# Designing a minibinder for a cystatin-B-like protein from Perca

The target is a cystatin-B-like protein from the fish genus Perca, or possibly one domain of it.

Target sequence: MEVLLGGFGPTEDATKDTQWLCDLVKSDVEKKTGKDYQEYKAVKYRNEIVLHFVTGTSILIKVHVGGEDYIHLEIYRALLPHIGMVPHTNVKDNQTIDSPLQPFQKLIPEPVSP

Starting minibinder, 84 residues: SPEIREILLRVLIALARLANPDQRREAIRVRRRLRSGKMSLEEAIDEAMRILKEAIKDITDQEKRSRLINLPTILIFLRGEAKQ

Modelled complex:
């Protein structure tokens, strides 16, 4: 039996609350992608499974942005003791309906070379 | 799930501090009823979400609004855990 230590829960259908959250961060998303979305509808989401509620957690959301175009959002927020801190939103542009909703890989900044 | 309840109680405190006086009163009432067992976790999450949506409509201070935006992600998380 494989034990899942952390990770994200199942992909679920977006709710009105999921859409509400996406709307709250929409301007930040548009700044990061450089786009002005006329269509912007949450369709799926996944919550991060947290074994202990002392760090931050994320939500992953698939958003339809027109035609066959989708984006994925990763919204991270701190939990105890820093509840109420400003959340951070990451965006993956150029997704499709079938793109799997997966945690974003962290990028280690490359050193600047002369 | 006492951890989920504790997180929700702290969310309600944060909401009470950032909301207008009427919304603060509602948040404090929800917190009291949750602590006393007179309101279930699911009911308290739903009420917290409702109060939060109203509070965000009224906020013009950008920093205060940004701090409130953290709460919907936490409440969506707590709702998923409470369905368990």
């Amino acid at each position: 039996m494989e034990v899942l230590l952390g990770g994200f829960g199942p992909t679920e259908d977006a709710t009105k609350d999921t859409q509400w959250l996406c709307d709250l961060v929409k301007s930040d998303v548009e700044k990061k992608t450089g786009k002005d979305y006329q269509e912007y509808k949450a369709v799926k989401y996944r919550n991060e499974i947290v074994l202990h509620f002392v760090t931050g957690t994320s939500i992953l959301i698939k958003v339809h942005v027109g035609g066959e175009d989708y984006i994925h959002l990763e919204i991270y927020r701190a939990l105890l003791p820093h509840i109420g801190m400003v959340p951070h939103t990451n965006v993956k542009d150029n997704q499709t309906i079938d793109s799997p909703l997966q945690p974003f890989q962290k990028l280690i900044p490359e050193p600047v070379s002369p | 799930s006492p951890e989920i309840r504790e997180i929700l109680l702290r969310v309600l405190i944060a909401l009470a501090r950032l909301a207008n006086p009427d919304q603060r009163r509602e948040a404090i009432r929800v917190r009291r009823r949750l602590r006393s067992g007179k309101m279930s976790l699911e009911e308290a999450i739903d009420e917290a979400m409702r109060i939060l949506k109203e509070a965000i409509k009224d906020i013009t201070d950008q920093e205060k609004r940004s701090r409130l935006i953290n709460l919907p992600t936490i409440l969506i998380f707590l709702r998923g855990e409470a369905k368990q």

The site on the target spans a helix (including D17, W20, L21 and L24), strand residues such as T57 and R77, and loops around F53 and from L79 to P87.

All structures and outcomes here are computed predictions, untested by experiment. Each mutant is made from, and compared with, the working design, the best so far.

## 1. N70K

What happens when N70K puts a lysine in the binder's fourth helix?

Prediction: Computed binding goes down. Neither the starting design nor the mutant has a reliable placement on the target, so contacts cannot explain the drop. N70 stays.

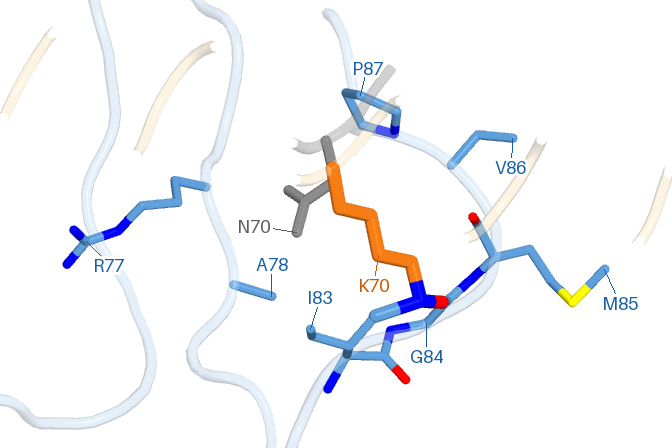
N70K, with the old side chain in gray, the new one in orange and target residues, including R77, M85 and P87, in blue. Dashes in these pictures mark polar contacts in a single prediction; some don't hold up in repeat predictions, and the text doesn't count them.

## 2. T73S

Does removing a methyl group with T73S, in helix 4, matter?

Prediction: The change is predicted to be advantageous and is kept. The binder now takes a definite position, with S73 against target L21 and R77 and its backbone hydrogen-bonded to R77. Threonine's branch may have hindered this close approach.

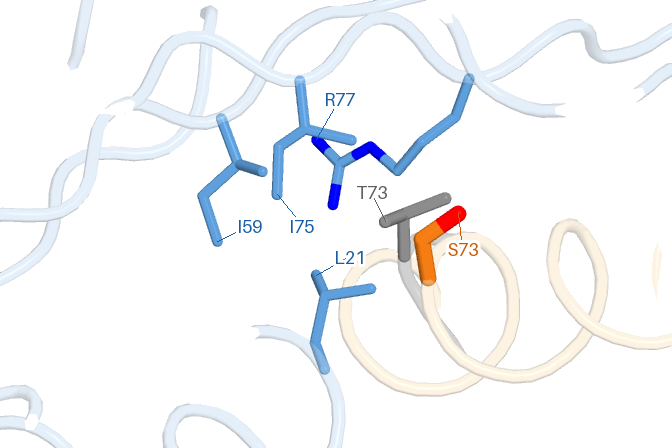
T73S beside target L21, I59, I75 and R77.

## 3. E6I and V11I

How does helix 1 take the pair E6I and V11I?

Prediction: Predicted affinity falls, and both changes are dropped. Binder V11 rests on target I83 in the working design, while E6 has no lasting partner on the target. The mutant cannot be placed reliably, and either change could be responsible.

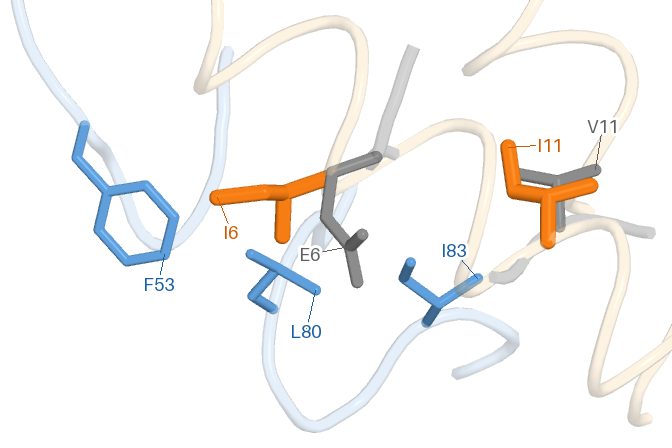
V11I and E6I with target F53, L80 and I83.

## 4. I7L

What follows when I7L moves a side-chain branch in helix 1?

Prediction: The change is predicted to be tolerated, without gain, so I7 stays. Isoleucine touches target F53, L79 and L80, whereas leucine reaches only L79. Binder N70 also loses its hydrogen bond to the target's M85 backbone, yet these losses do not show in the outcome.

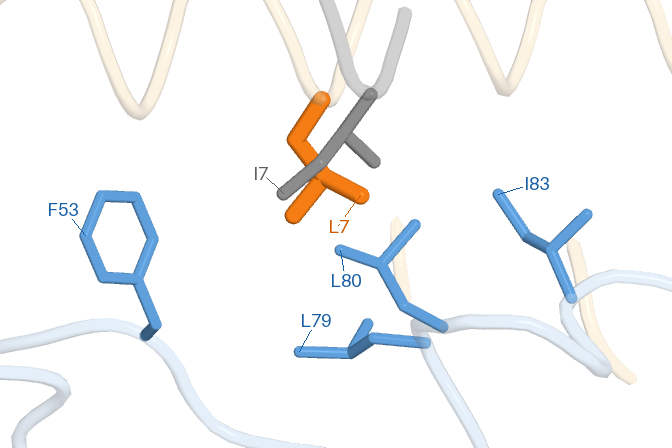
I7L among target F53, L79, L80 and I83.

## 5. K53I and E81P

What is the effect of K53I in helix 3 with E81P in helix 4?

Prediction: Computed binding goes down sharply, and the pair is discarded. Binder K53 lies against target W20 beforehand, and E81 makes no consistent contact. The mutant has no settled binding position. Proline may disturb the helix, or the lysine may be missed, but the two effects cannot be separated here.

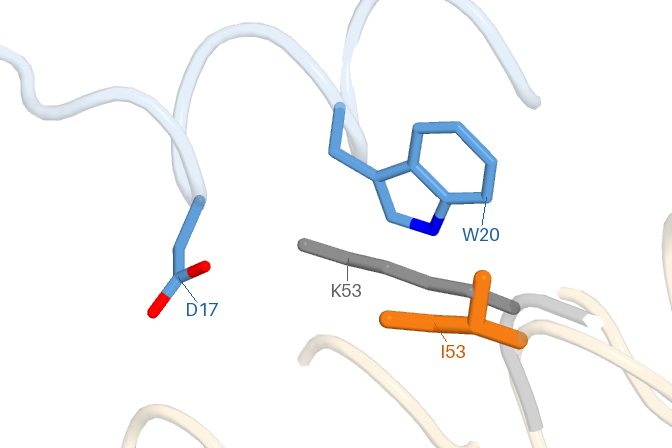
K53I near target D17 and W20.

## 6. P72V

How does the binder fare when P72V replaces a proline within helix 4?

Prediction: Predicted affinity rises, and V72 joins the working design. Both residues sit against target W20 and L24. Binder S66 now meets target V86, and binder R67 hydrogen-bonds to the target's G84 backbone, although binder L52 leaves W20. Valine restores a backbone NH, which may give a more regular helix that fits the loop better.

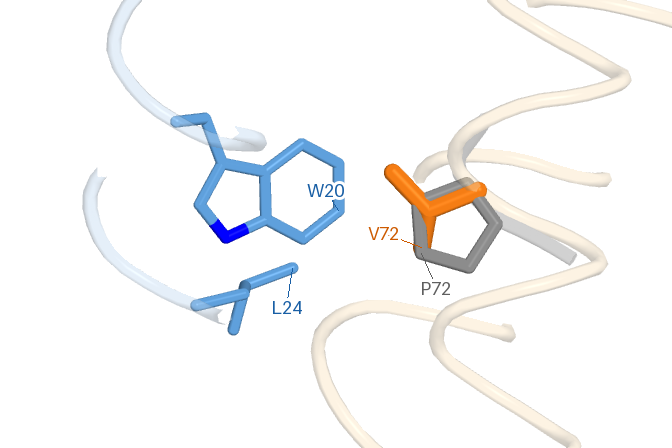
P72V next to target W20 and L24.

## 7. E63R and F77V

What do E63R and F77V, both in helix 4, do together?

Prediction: The pair is predicted to be harmful and is not kept. Binder F77 contacts target V50 and R77, but valine retains only R77. Binder position 63 loses a faint contact with target V86. Elsewhere, binder S73 loses its hydrogen bond to R77, while binder M49 reaches target D17. Losing the ring is a plausible cause, though it is not isolated.

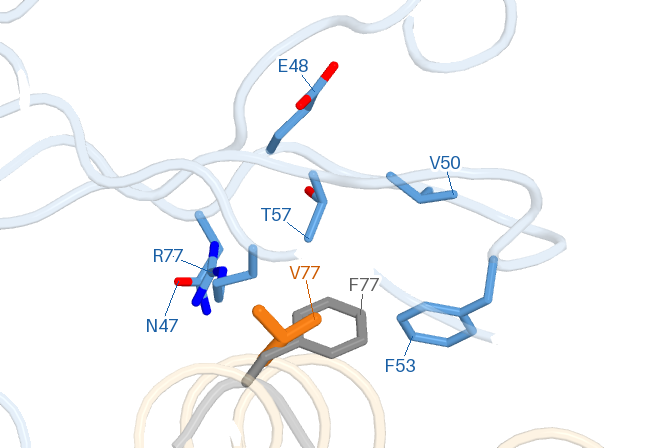
F77V with target residues including V50, F53, T57 and R77.

## 8. R67Y and I74F

What comes of adding aromatic rings to helix 4 with R67Y and I74F?

Prediction: Predicted affinity falls steeply, so the working design stands. Binder R67 hydrogen-bonds to the target's G84 backbone, and I74 nestles among target R77, L79 and I83. With both replaced, no dependable arrangement emerges. Crowding at 74, the lost arginine or both could account for this.

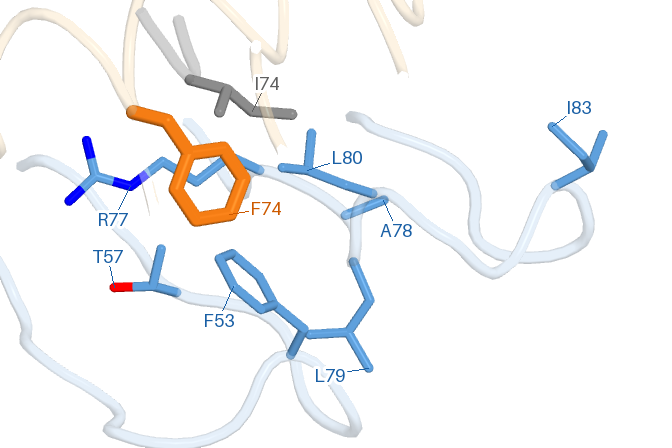
I74F amid target residues including R77, L79 and I83.

## 9. I76Y

How does I76Y, on its own in helix 4, affect the design?

Prediction: The change is predicted to be severely damaging, and I76 stays. Isoleucine lies against target D17 and L21, whereas the tyrosine mutant has no clear docking position. The long, rigid ring probably lacks room beside the target's helix.

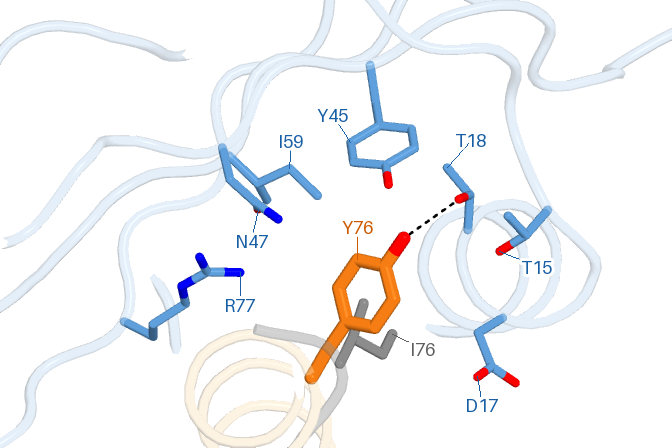
I76Y with target residues including D17, T18, I59 and R77.

## 10. L71V

Does shortening a helix 4 side chain with L71V make a difference?

Prediction: Computed binding holds about level, and L71 is retained. Leucine and valine each only graze target I83, which suggests that this position contributes little at this stage.

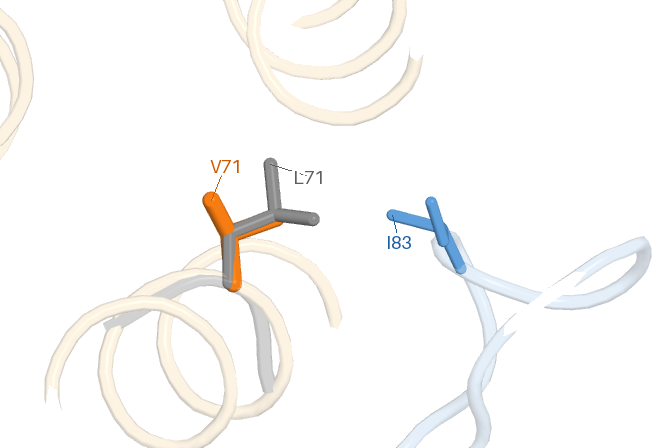
L71V beside target I83.

## 11. F77Q

What happens when F77Q trades a ring in helix 4 for an amide?

Prediction: Computed binding goes down, so F77 stays. Glutamine gives up target V50, touches N47, F53 and R77, and hydrogen-bonds to T57, R77 and the E48 backbone. Binder S73 loses its hydrogen bond to R77, and binder M49 shifts from target W20 to D17. The new bonds may not repay the cost of taking an amide out of water and losing the aromatic surface.

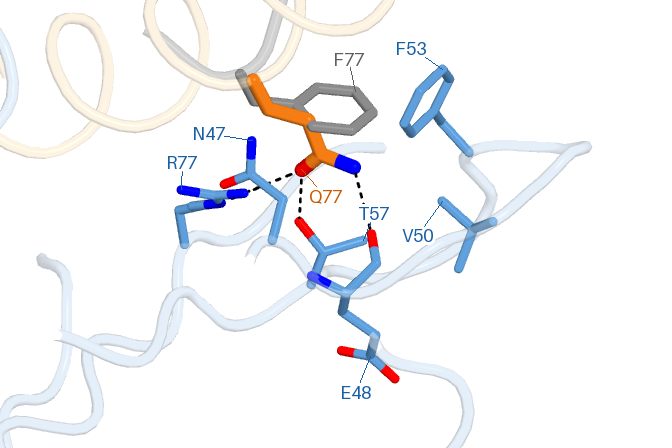
F77Q among target N47, E48, V50, F53, T57 and R77.

## 12. K53R and S73A

What results from K53R in helix 3 plus S73A in helix 4?

Prediction: The pair is predicted to be helpful, and both carry forward. Arginine lies on target W20 as lysine does, and binder M49 gains target D17. Alanine keeps serine's contacts with target L21 and R77, hydrogen-bonding to R77 through its own backbone. The hydroxyl therefore seems dispensable, though neither change can be credited alone.

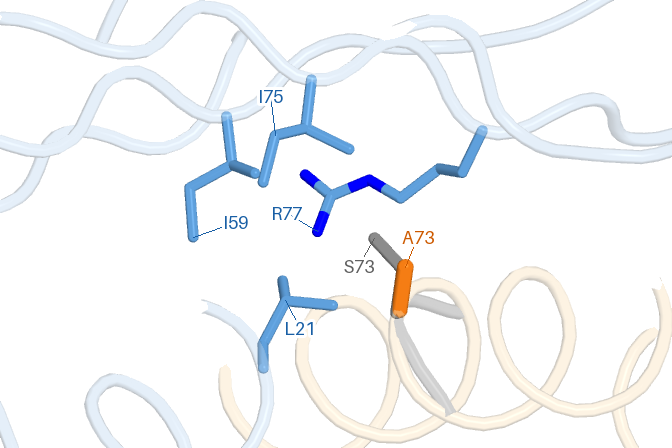
S73A with target L21, I59, I75 and R77.

## 13. R53I

How does the design respond to a nonpolar residue in helix 3, with R53I?

Prediction: Predicted affinity falls, and R53 remains. Both side chains touch target W20, so the contacts offer no explanation. A long, positively charged side chain may better suit a spot beside that aromatic ring and the target's acidic D17.

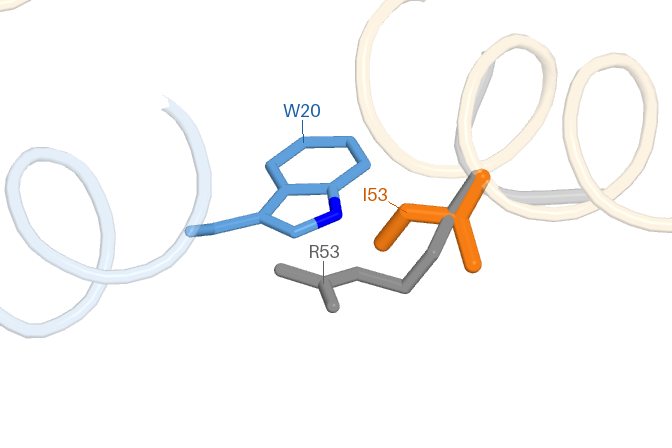
R53I next to target W20.

## 14. R10H and A73G

What do R10H in helix 1 and A73G in helix 4 bring?

Prediction: Together they are predicted to be harmless but no improvement, and neither is adopted. Histidine keeps arginine's contact with target L80. Glycine keeps the backbone hydrogen bond to target R77 but loses the packing against L21 and R77. Binder I74 and F77 also leave R77, and binder M49 leaves target D17. Why these losses cost so little is unclear.

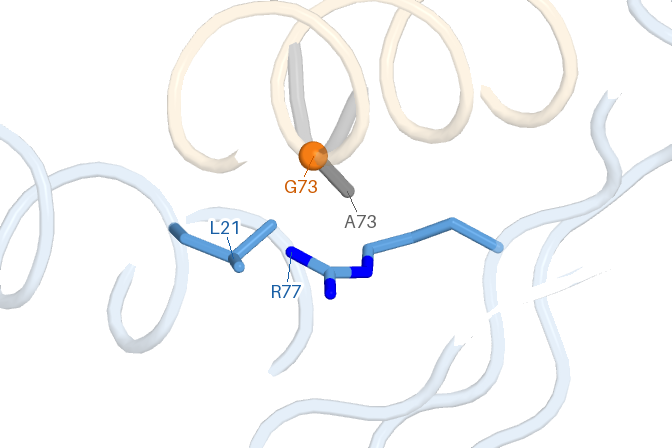
A73G beside target L21 and R77.

## 15. R53Q and I69M

What is the outcome of R53Q in helix 3 with I69M in helix 4?

Prediction: Computed binding goes down a long way, and both are set aside. Glutamine still touches target W20, while methionine keeps target L24 but loses P87. Binder M49, I56 and N70 lose their packing against target D17, L24 and R77 respectively, though binder R79 gains D17. The missing charge, the altered shape at 69 or both may shift the binder.

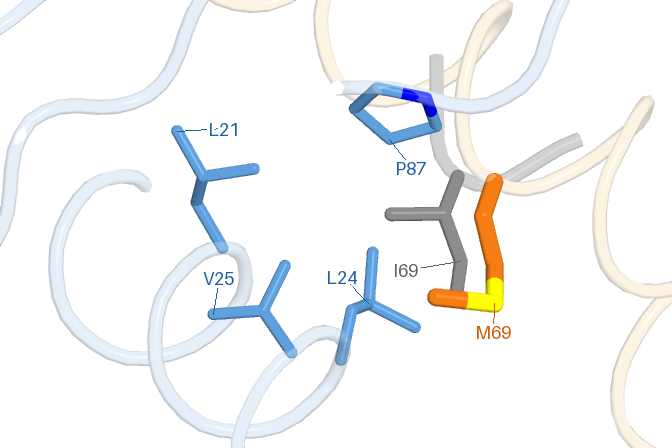
I69M with target L21, L24, V25 and P87.

## 16. I74V and K83R

How do I74V and K83R, both in helix 4, turn out?

Prediction: Predicted affinity rises, and both are kept. Valine retains isoleucine's contacts with target R77, L79 and I83, while binder position 83 has no stable contact either way. Binder I7, N70 and F77 gain target L80, A78 and L79 respectively, although N70 loses target V86 and its hydrogen bond to the M85 backbone. Valine may let its neighbors settle closer, but its effect is not isolated.

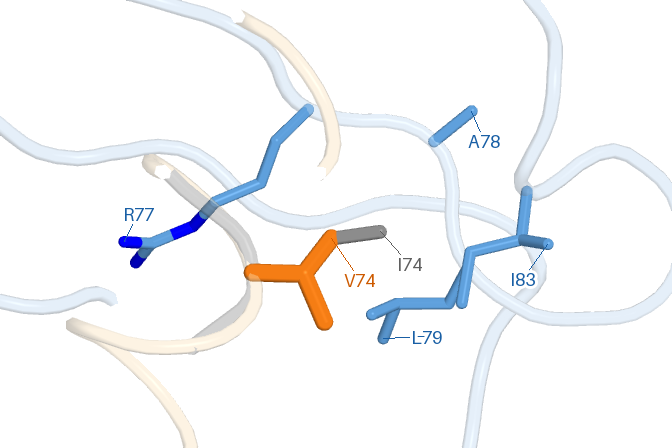
I74V among target R77, A78, L79 and I83.

## The resulting design and what the target wants

The best design carries K53R, P72V, T73A (by way of serine), I74V and K83R. It is predicted to bind far better than the start, with a confidently modelled interface.

Final sequence: SPEIREILLRVLIALARLANPDQRREAIRVRRRLRSGKMSLEEAIDEAMRILREAIKDITDQEKRSRLINLVAVLIFLRGEARQ

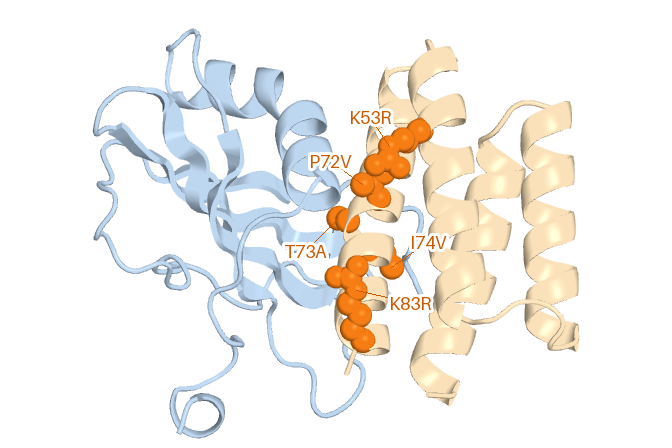
The whole final complex, with the target pale blue, the binder pale orange and side chains that differ from the start as orange spheres.

The predictions favor an interface carried by binder helix 4. At its center, position 73 suits a small residue whose backbone can bond to target R77. Aliphatic side chains surround it: I69, V72 and I76 cover the target's helix, and V74 meets target R77, L79 and I83. Phenylalanine is favored at binder 77, and asparagine at 70, which ends up hydrogen-bonded to the backbone of target A78 and I83.

At the edges, the predictions favor a long, basic residue at binder 53. In the final model, R53 lies on target W20 and joins binder R79 in forming salt bridges with target D17. Helix 1 residues E3, I7, R10 and V11 cover target F53, L80 and I83.

In the binder, the predictions argue against threonine at 73, proline at 72, lysine at 70, tyrosine at 76, glutamine at 77 and isoleucine at 53. Aromatic rings at 67 and 74, methionine at 69, valine at 77 and proline at 81 are also suspect, though each appears only alongside another change.